Reshaping a minibinder against a Bacteroidaceae mobilization protein

The target is a mobilization protein from Bacteroidaceae, possibly a single domain of it: MTYSTDRNRRLKELTARFEASADRIRELQDAILENVGTMTPAELDRHLDALRAEQVRCDNIALELLSMTSSRKTEEYREKHRLRAETSRERIKY

The starting binder is a 74-residue minibinder: QEEIYEKIAEVLKIFKALLKADPDDIEAEEMGRKYLAGIRDSFSPDEWEFLQEFFDYVIRRREEKKKKKKKKKQ

A model of the two together, with the target as the first chain:
Amino acid sequence: MTYSTDRNRRLKELTARFEASADRIRELQDAILENVGTMTPAELDRHLDALRAEQVRCDNIALELLSMTSSRKTEEYREKHRLRAETSRERIKY
Amino acid sequence: QEEIYEKIAEVLKIFKALLKADPDDIEAEEMGRKYLAGIRDSFSPDEWEFLQEFFDYVIRRREEKKKKKKKKKQ
């Protein structure tokens, strides 16, 4: 990977997407905490699914950012977060 | 089944209560941490990690409240 204007633009774009995804995660967590006392199981399930999907999206952006530096660090991050990705694919177990 | 969602909801209600508690009350935070550790065997590894991350979010929100409160009081 070479350092260039295109690389710097890509990094800026990925960072912005990461921050936006992190903000959506915060918003979902706040909504869940505020409303959990009055949620039906179906409502809670939908909110938890949305949160997990956004967390997976956030993890994927982080992996893309890391891939611009080191394949070793990328693999360490992927392993650290593999359980979350597996849970998203098997959410009906919840 | 809905039983697991009821268990998760009970934990989240406790997290909500901790979020609303006095952010300077470190005893409440320690009690929440002990509570979470005590229920570990009731959840899968995925669910446990999820609840821990949710708990960490609550702690971060409490720290933000402490900073905001300190700033306004001065």

The site is mostly helical. The target offers a hydrophobic patch of Ile32, Leu33, Val36, Leu48 and Leu51, bordered by polar residues including Arg26, Gln29, Asp30, Asp45 and Arg52. The binder meets it with its first and third helices.

Every structure and binding effect here is a computed estimate, not a measurement. Each design modifies the baseline, the best binder so far, and its changes carry forward only if it replaces that baseline.

We begin with glutamine 1 to phenylalanine and isoleucine 4 to tryptophan, a variant predicted to bind worse than the baseline. Trp4 reaches target Leu48 and Arg91, while Phe1 finds no steady partner. The binder's Tyr5 and Ile8 both lose Leu48, so the new ring may simply displace existing packing.

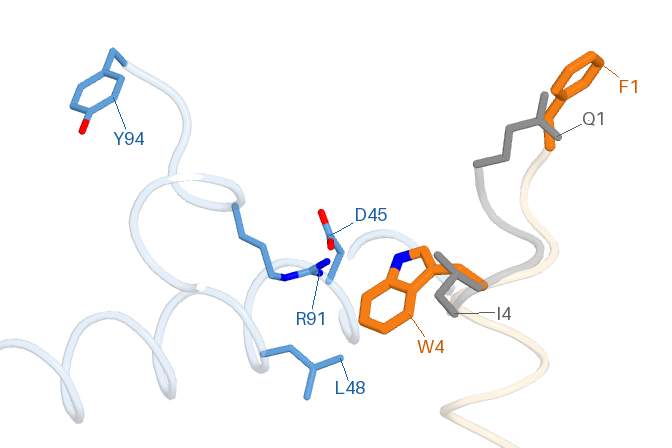
Isoleucine 4 to tryptophan and glutamine 1 to phenylalanine near target Leu48, Arg91 and Tyr94, with old side chains gray, new ones orange and target residues blue. In every panel, a dashed line is a polar contact in that particular model; the description keeps to bonds found in a majority of the models.

If we change isoleucine 8 to serine, leucine 12 to phenylalanine, lysine 13 to arginine and arginine 61 to serine, the baseline is expected to remain much the better binder. The complex cannot be placed reliably. The original residues covered target Leu48 and Val36 and paired with Asp30, but we cannot tell which change matters most.

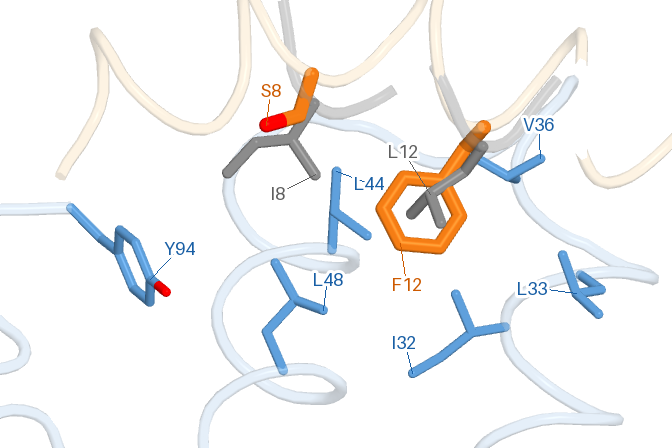
Leucine 12 to phenylalanine and isoleucine 8 to serine, overlaid on the earlier pose, near target Val36 and Leu48.

Changing glutamate 2 to valine and lysine 16 to phenylalanine makes the binder less sticky in the prediction. Val2 still rests on target Pro41, and Phe16 on Leu33 and Glu34. The lysine's hydrogen bond to the Glu34 backbone is gone, though, and a ring probably suits that acidic edge less well.

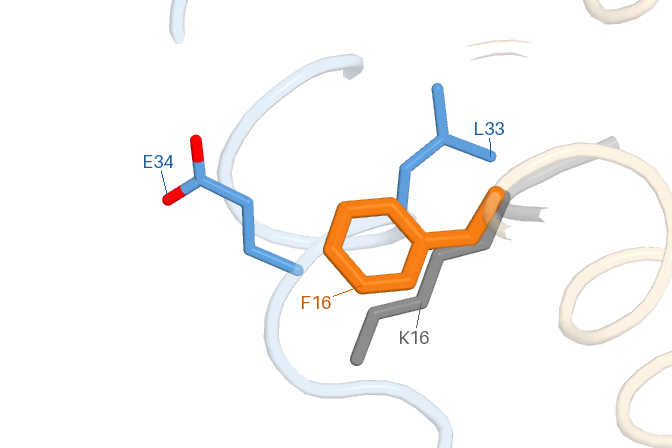
Lysine 16 to phenylalanine beside target Leu33 and Glu34.

The variant with isoleucine 4 to valine and valine 58 to leucine is one to drop, with far weaker predicted binding. The pose shifts, and binder Tyr5 lets go of target Asp45 and Leu48. Neither original residue did much at the interface, so their contacts don't explain the shift.

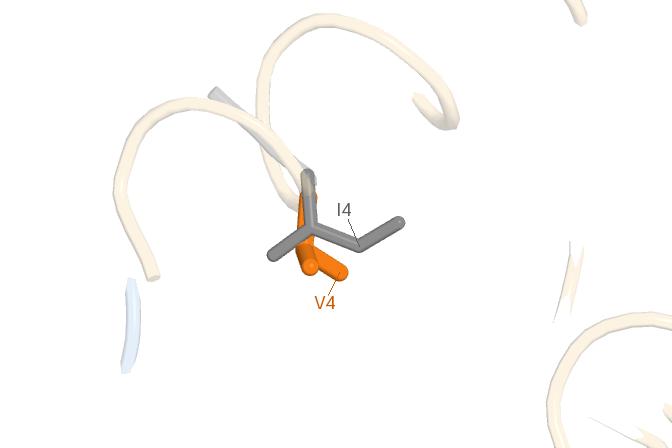
Isoleucine 4 to valine, with the old binder overlaid on the new pose and no target residue near enough to draw.

When you introduce glutamine 1 to alanine, glutamate 2 to serine, tyrosine 5 to phenylalanine and isoleucine 8 to methionine, predicted affinity falls sharply. Without the hydroxyl, Phe5 cannot hydrogen-bond to target Asp45. The binder moves, positions 2 and 5 lose target Pro41, and Met8 only grazes Leu48. This end of the first helix seems to have lost its footing.

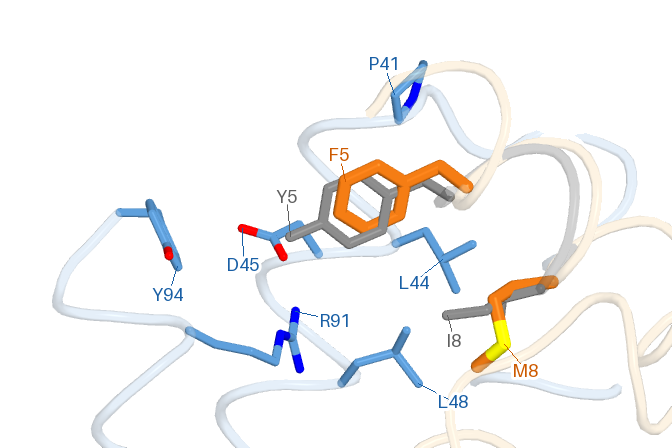
Tyrosine 5 to phenylalanine and isoleucine 8 to methionine near target Pro41, Asp45 and Leu48.

With glutamine 1 to methionine and glutamate 64 to tyrosine, the design is computed to bind about as well as the baseline, which stays. Neither new residue holds the target. Glu64's salt bridge to target Arg26 disappears, suggesting that this peripheral pairing is dispensable.

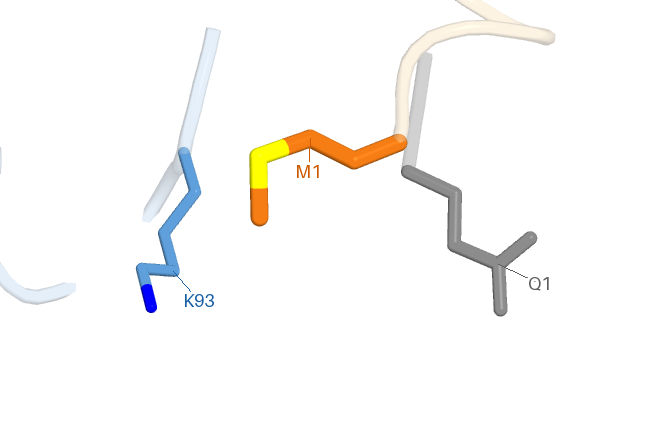
Glutamine 1 to methionine near target Lys93.

If tyrosine 5 to aspartate and tyrosine 57 to leucine go ahead, the baseline should win by a wide predicted margin. Asp5 replaces a hydrogen-bonding ring with a negative charge beside target Asp45, where repulsion is likely. Leu57 keeps target Gln29 but gives up Arg26, Leu33 and the hydrogen bond to Asp30. Either change could be costly.

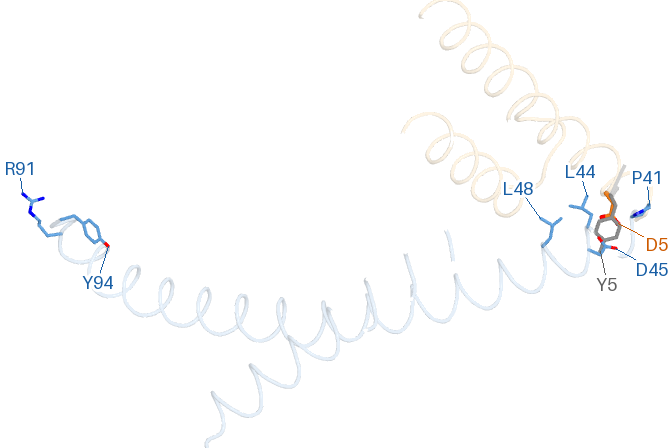
Tyrosine 5 to aspartate near target Pro41, Asp45 and Leu48.

Changing phenylalanine 15 to leucine and phenylalanine 50 to leucine renders the modelled binder stickier, and this becomes the baseline. Position 15 still only brushes target Leu33. Leu50 keeps target Leu48 but releases Leu51 and Arg52. Binder Phe54 now reaches Leu48 as Ile8 leaves it, and Tyr5 gains target Leu44. Smaller side chains may let their neighbours settle, though the two changes cannot be separated.

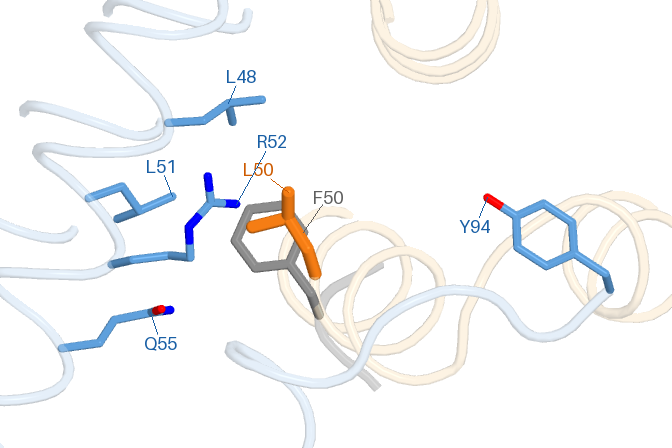
Phenylalanine 50 to leucine beside target Leu48, Leu51 and Arg52.

Aspartate 46 to glycine with glutamate 49 to aspartate brings no predicted gain or loss, so the baseline stands. Position 46 trades packing on target Thr87 for a backbone hydrogen bond to Arg52, and position 49 moves its salt bridge from target Arg84 to Arg52. It looks like an even exchange.

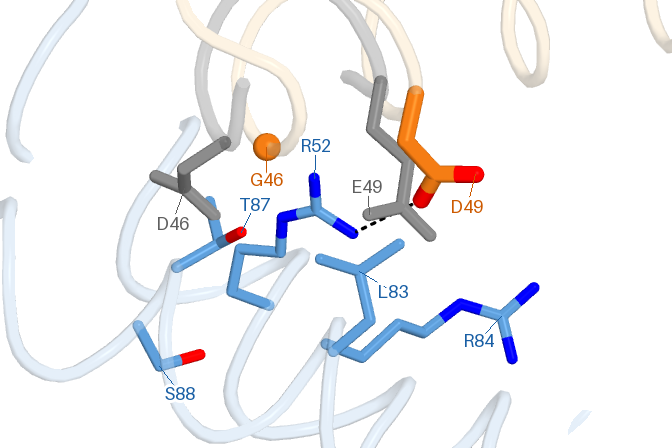
Aspartate 46 to glycine and glutamate 49 to aspartate near target Arg52, Arg84 and Thr87.

Put in leucine 15 to histidine, lysine 16 to serine, leucine 50 to phenylalanine and tyrosine 57 to leucine, and computed affinity drops steeply. Ser16 bonds to the backbone of target Leu33 and Phe50 regains Leu51, but Leu57 again lacks the bond to target Asp30. The pose shifts and the first helix loses target Pro41, so the damage extends beyond the changed positions.

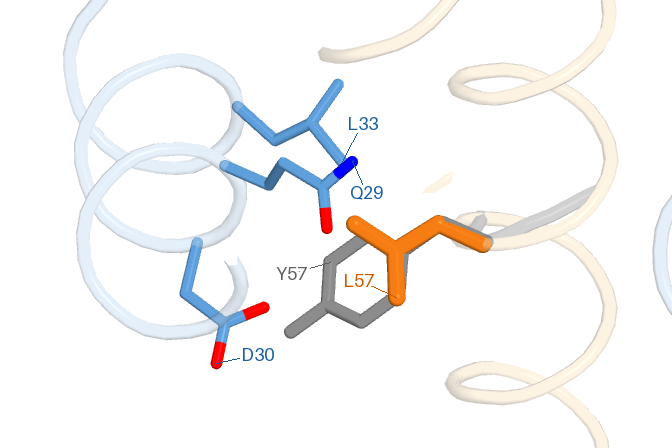
Tyrosine 57 to leucine near target Gln29, Asp30 and Leu33, with the old binder overlaid on the new pose.

The design with leucine 19 to lysine and tyrosine 57 to histidine is predicted to be a better binder, and takes over as baseline. Leu19 hardly met target Leu33, whereas Lys19 forms a salt bridge with Asp30. His57 gives up Leu33 but still lies against target Arg26 and Gln29, hydrogen-bonding to Gln29 as well as Asp30. Both changes plausibly suit this polar rim.

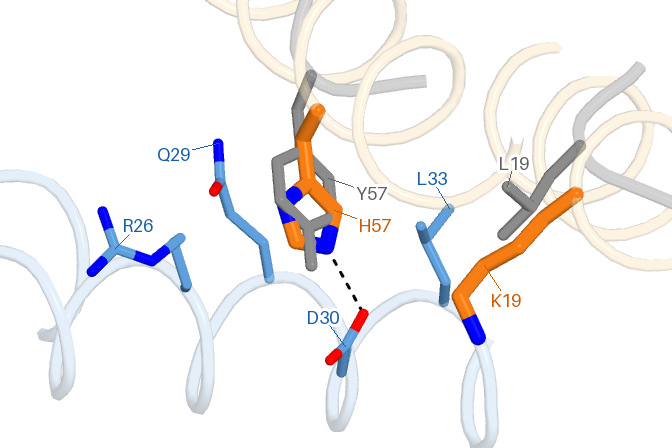
Tyrosine 57 to histidine and leucine 19 to lysine around target Arg26, Gln29 and Asp30.

If we make tyrosine 5 to tryptophan, leucine 12 to alanine, lysine 13 to isoleucine and glutamate 53 to proline, the baseline is expected to bind far better. In a shifted pose, Trp5 keeps only target Leu44, losing hydrogen bonds to Asp45 and Arg91. Ala12 no longer reaches target Leu33. Pro53 loses the bond to target Gln55 and may also distort the third helix.

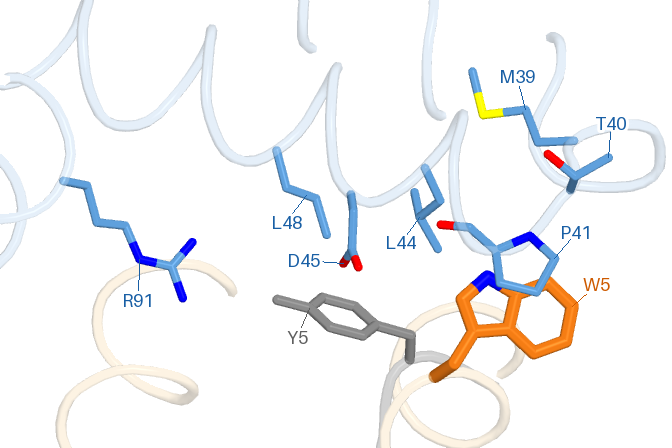
Tyrosine 5 to tryptophan near target Pro41, Leu44, Asp45 and Leu48.

Tryptophan 48 to tyrosine and histidine 57 to phenylalanine leave the modelled binder about as sticky as before, and are not kept. Binder position 48 has no lasting target contact either way. Phe57 exchanges hydrogen bonds for broader packing across target Arg26, Gln29, Asp30 and Leu33. A flat ring may therefore matter more here than any particular hydrogen bond.

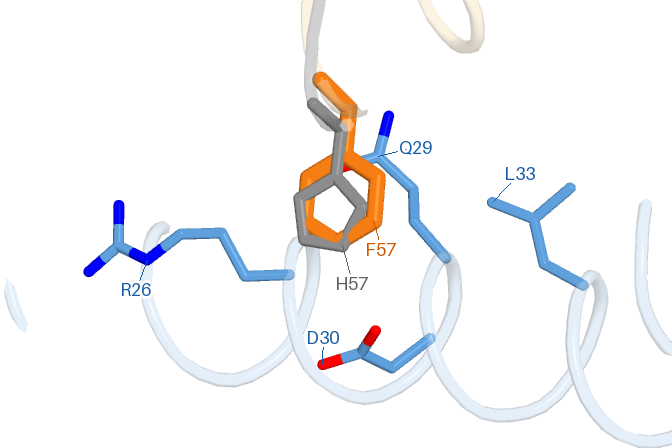
Histidine 57 to phenylalanine against target Arg26, Gln29, Asp30 and Leu33.

The variant combining glutamine 1 to serine, aspartate 46 to glycine, glutamate 53 to serine and arginine 60 to glutamate is a keeper, predicted to bind better, and becomes the baseline. Glu60 pairs with target Arg26, where arginine offered a like charge. Ser53 retains target Gln55 and adds a backbone hydrogen bond to Gln29. Gly46 bonds to target Arg52, which binder Glu49 and Leu50 now engage too, while Ser1 stays free. Gly46 appeared earlier without a net gain, and no single change can claim this one.

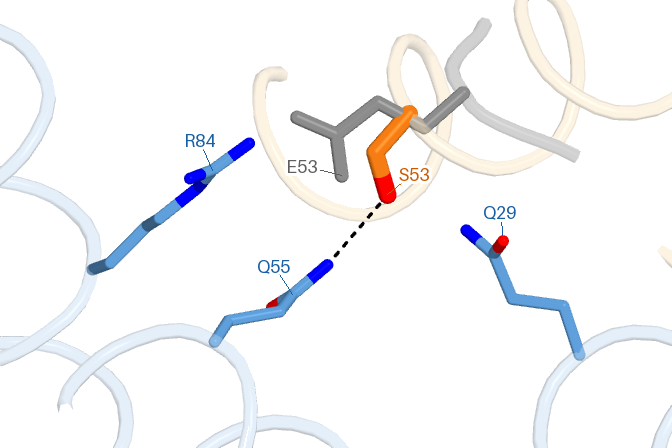
Glutamate 53 to serine near target Gln29, Gln55 and Arg84.

With alanine 9 to tryptophan and leucine 50 to glutamate, predicted affinity falls. Trp9 gains target Val36 and Leu44, and Glu50 forms a salt bridge with Arg52. However, binder positions 8 and 50 lose target Leu48, and Gly46 and Glu49 lose their bonds to Arg52. The new charge seems to take over an occupied partner at the expense of hydrophobic packing.

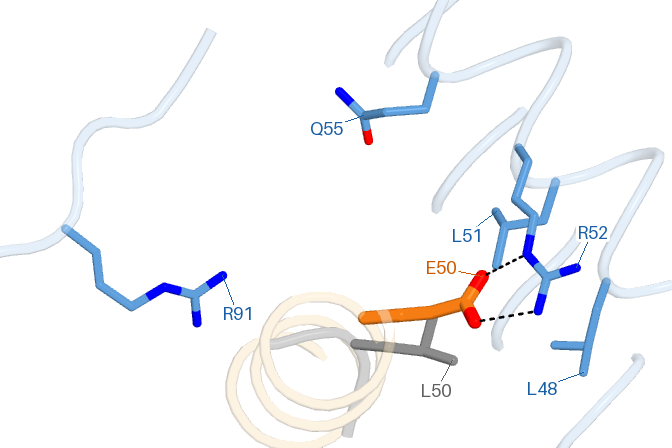
Leucine 50 to glutamate beside target Leu48 and Arg52.

The design with leucine 50 to tryptophan and phenylalanine 54 to valine is computed to be a far worse binder. Trp50 keeps the same target partners, Leu48 and Arg52. Phe54 spanned target Gln29, Ile32, Leu33, Leu48 and Leu51, but Val54 reaches only Leu33. An underfilled core is the likely problem, although the bulky tryptophan may contribute.

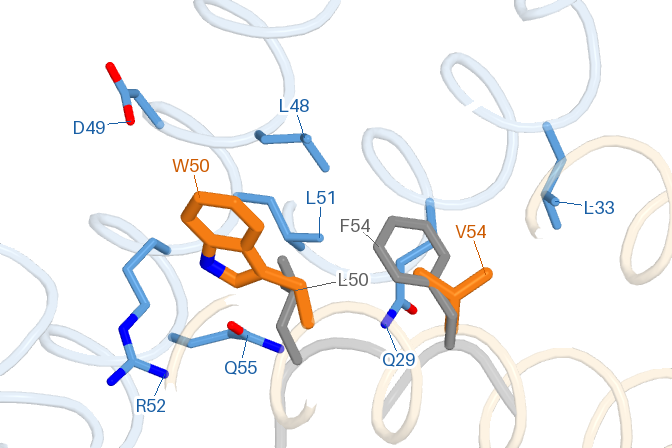
Leucine 50 to tryptophan and phenylalanine 54 to valine near target Leu33, Leu48, Leu51 and Arg52.

If isoleucine 8 to leucine, leucine 12 to valine, glutamate 49 to threonine and arginine 61 to glutamine go in, the baseline is predicted to stay ahead. Val12 keeps target Leu33 and Val36, but Leu8 only skims Leu48. Thr49 abandons the salt bridges to target Arg52 and Arg84, and Gln61 holds Asp30 by a neutral hydrogen bond. Lost charge pairing probably accounts for part of the decline.

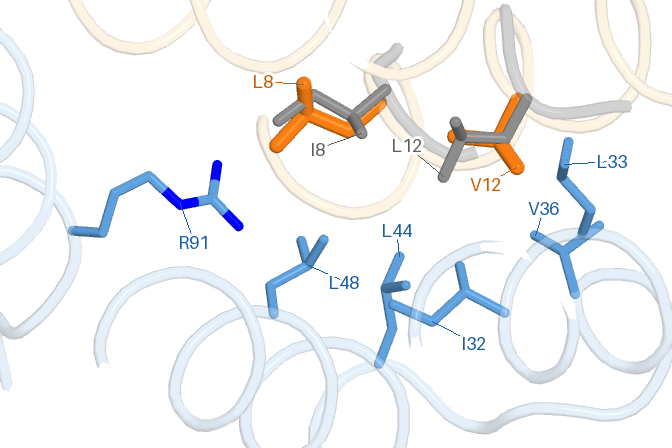
Leucine 12 to valine and isoleucine 8 to leucine near target Leu33, Val36 and Leu48.

The best design overall carries Ser1, Leu15, Lys19, Gly46, Leu50, Ser53, His57 and Glu60. It is predicted to bind far better than the start, with a confidently modelled interface: SEEIYEKIAEVLKILKALKKADPDDIEAEEMGRKYLAGIRDSFSPGEWELLQSFFDHVIERREEKKKKKKKKKQ

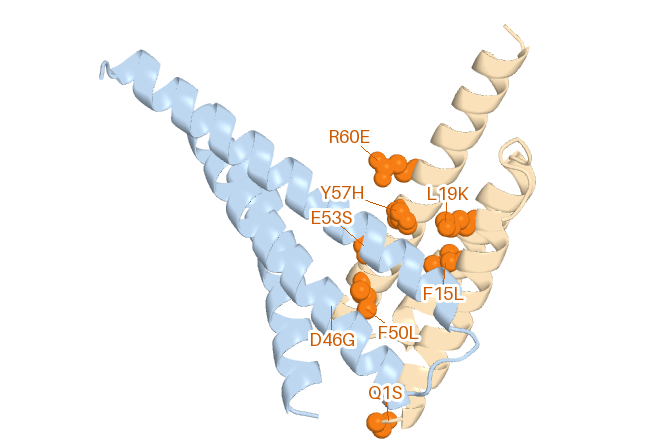
The final complex, with the target pale blue, the binder pale orange and side chains that differ from the start as orange spheres.

For this target, the predictions favor a hydrophobic centre with a charge-matched rim, though the changes were always tested in groups. In the centre, they favor binder Phe54 spanning the patch, Leu12 over target Leu33 and Val36, and Ile8 and a moderately sized Leu50 against target Leu48. At binder position 5 they favor tyrosine, which both packs and bonds to target Asp45. Position 57 appears to need a ring, with histidine, tyrosine and phenylalanine all accommodated.

Around the rim, they favor positive binder residues at 16, 19, 20 and 61 facing target Asp30 and Glu34, and glutamates at 49 and 60 facing target Arg52, Arg84 and Arg26. Small residues at binder positions 46 and 53 go with backbone hydrogen bonds to the target. The predictions argue against replacing Tyr5, shrinking Phe54, putting leucine at 57, or adding bulk or charge that displaces existing packing on target Leu48.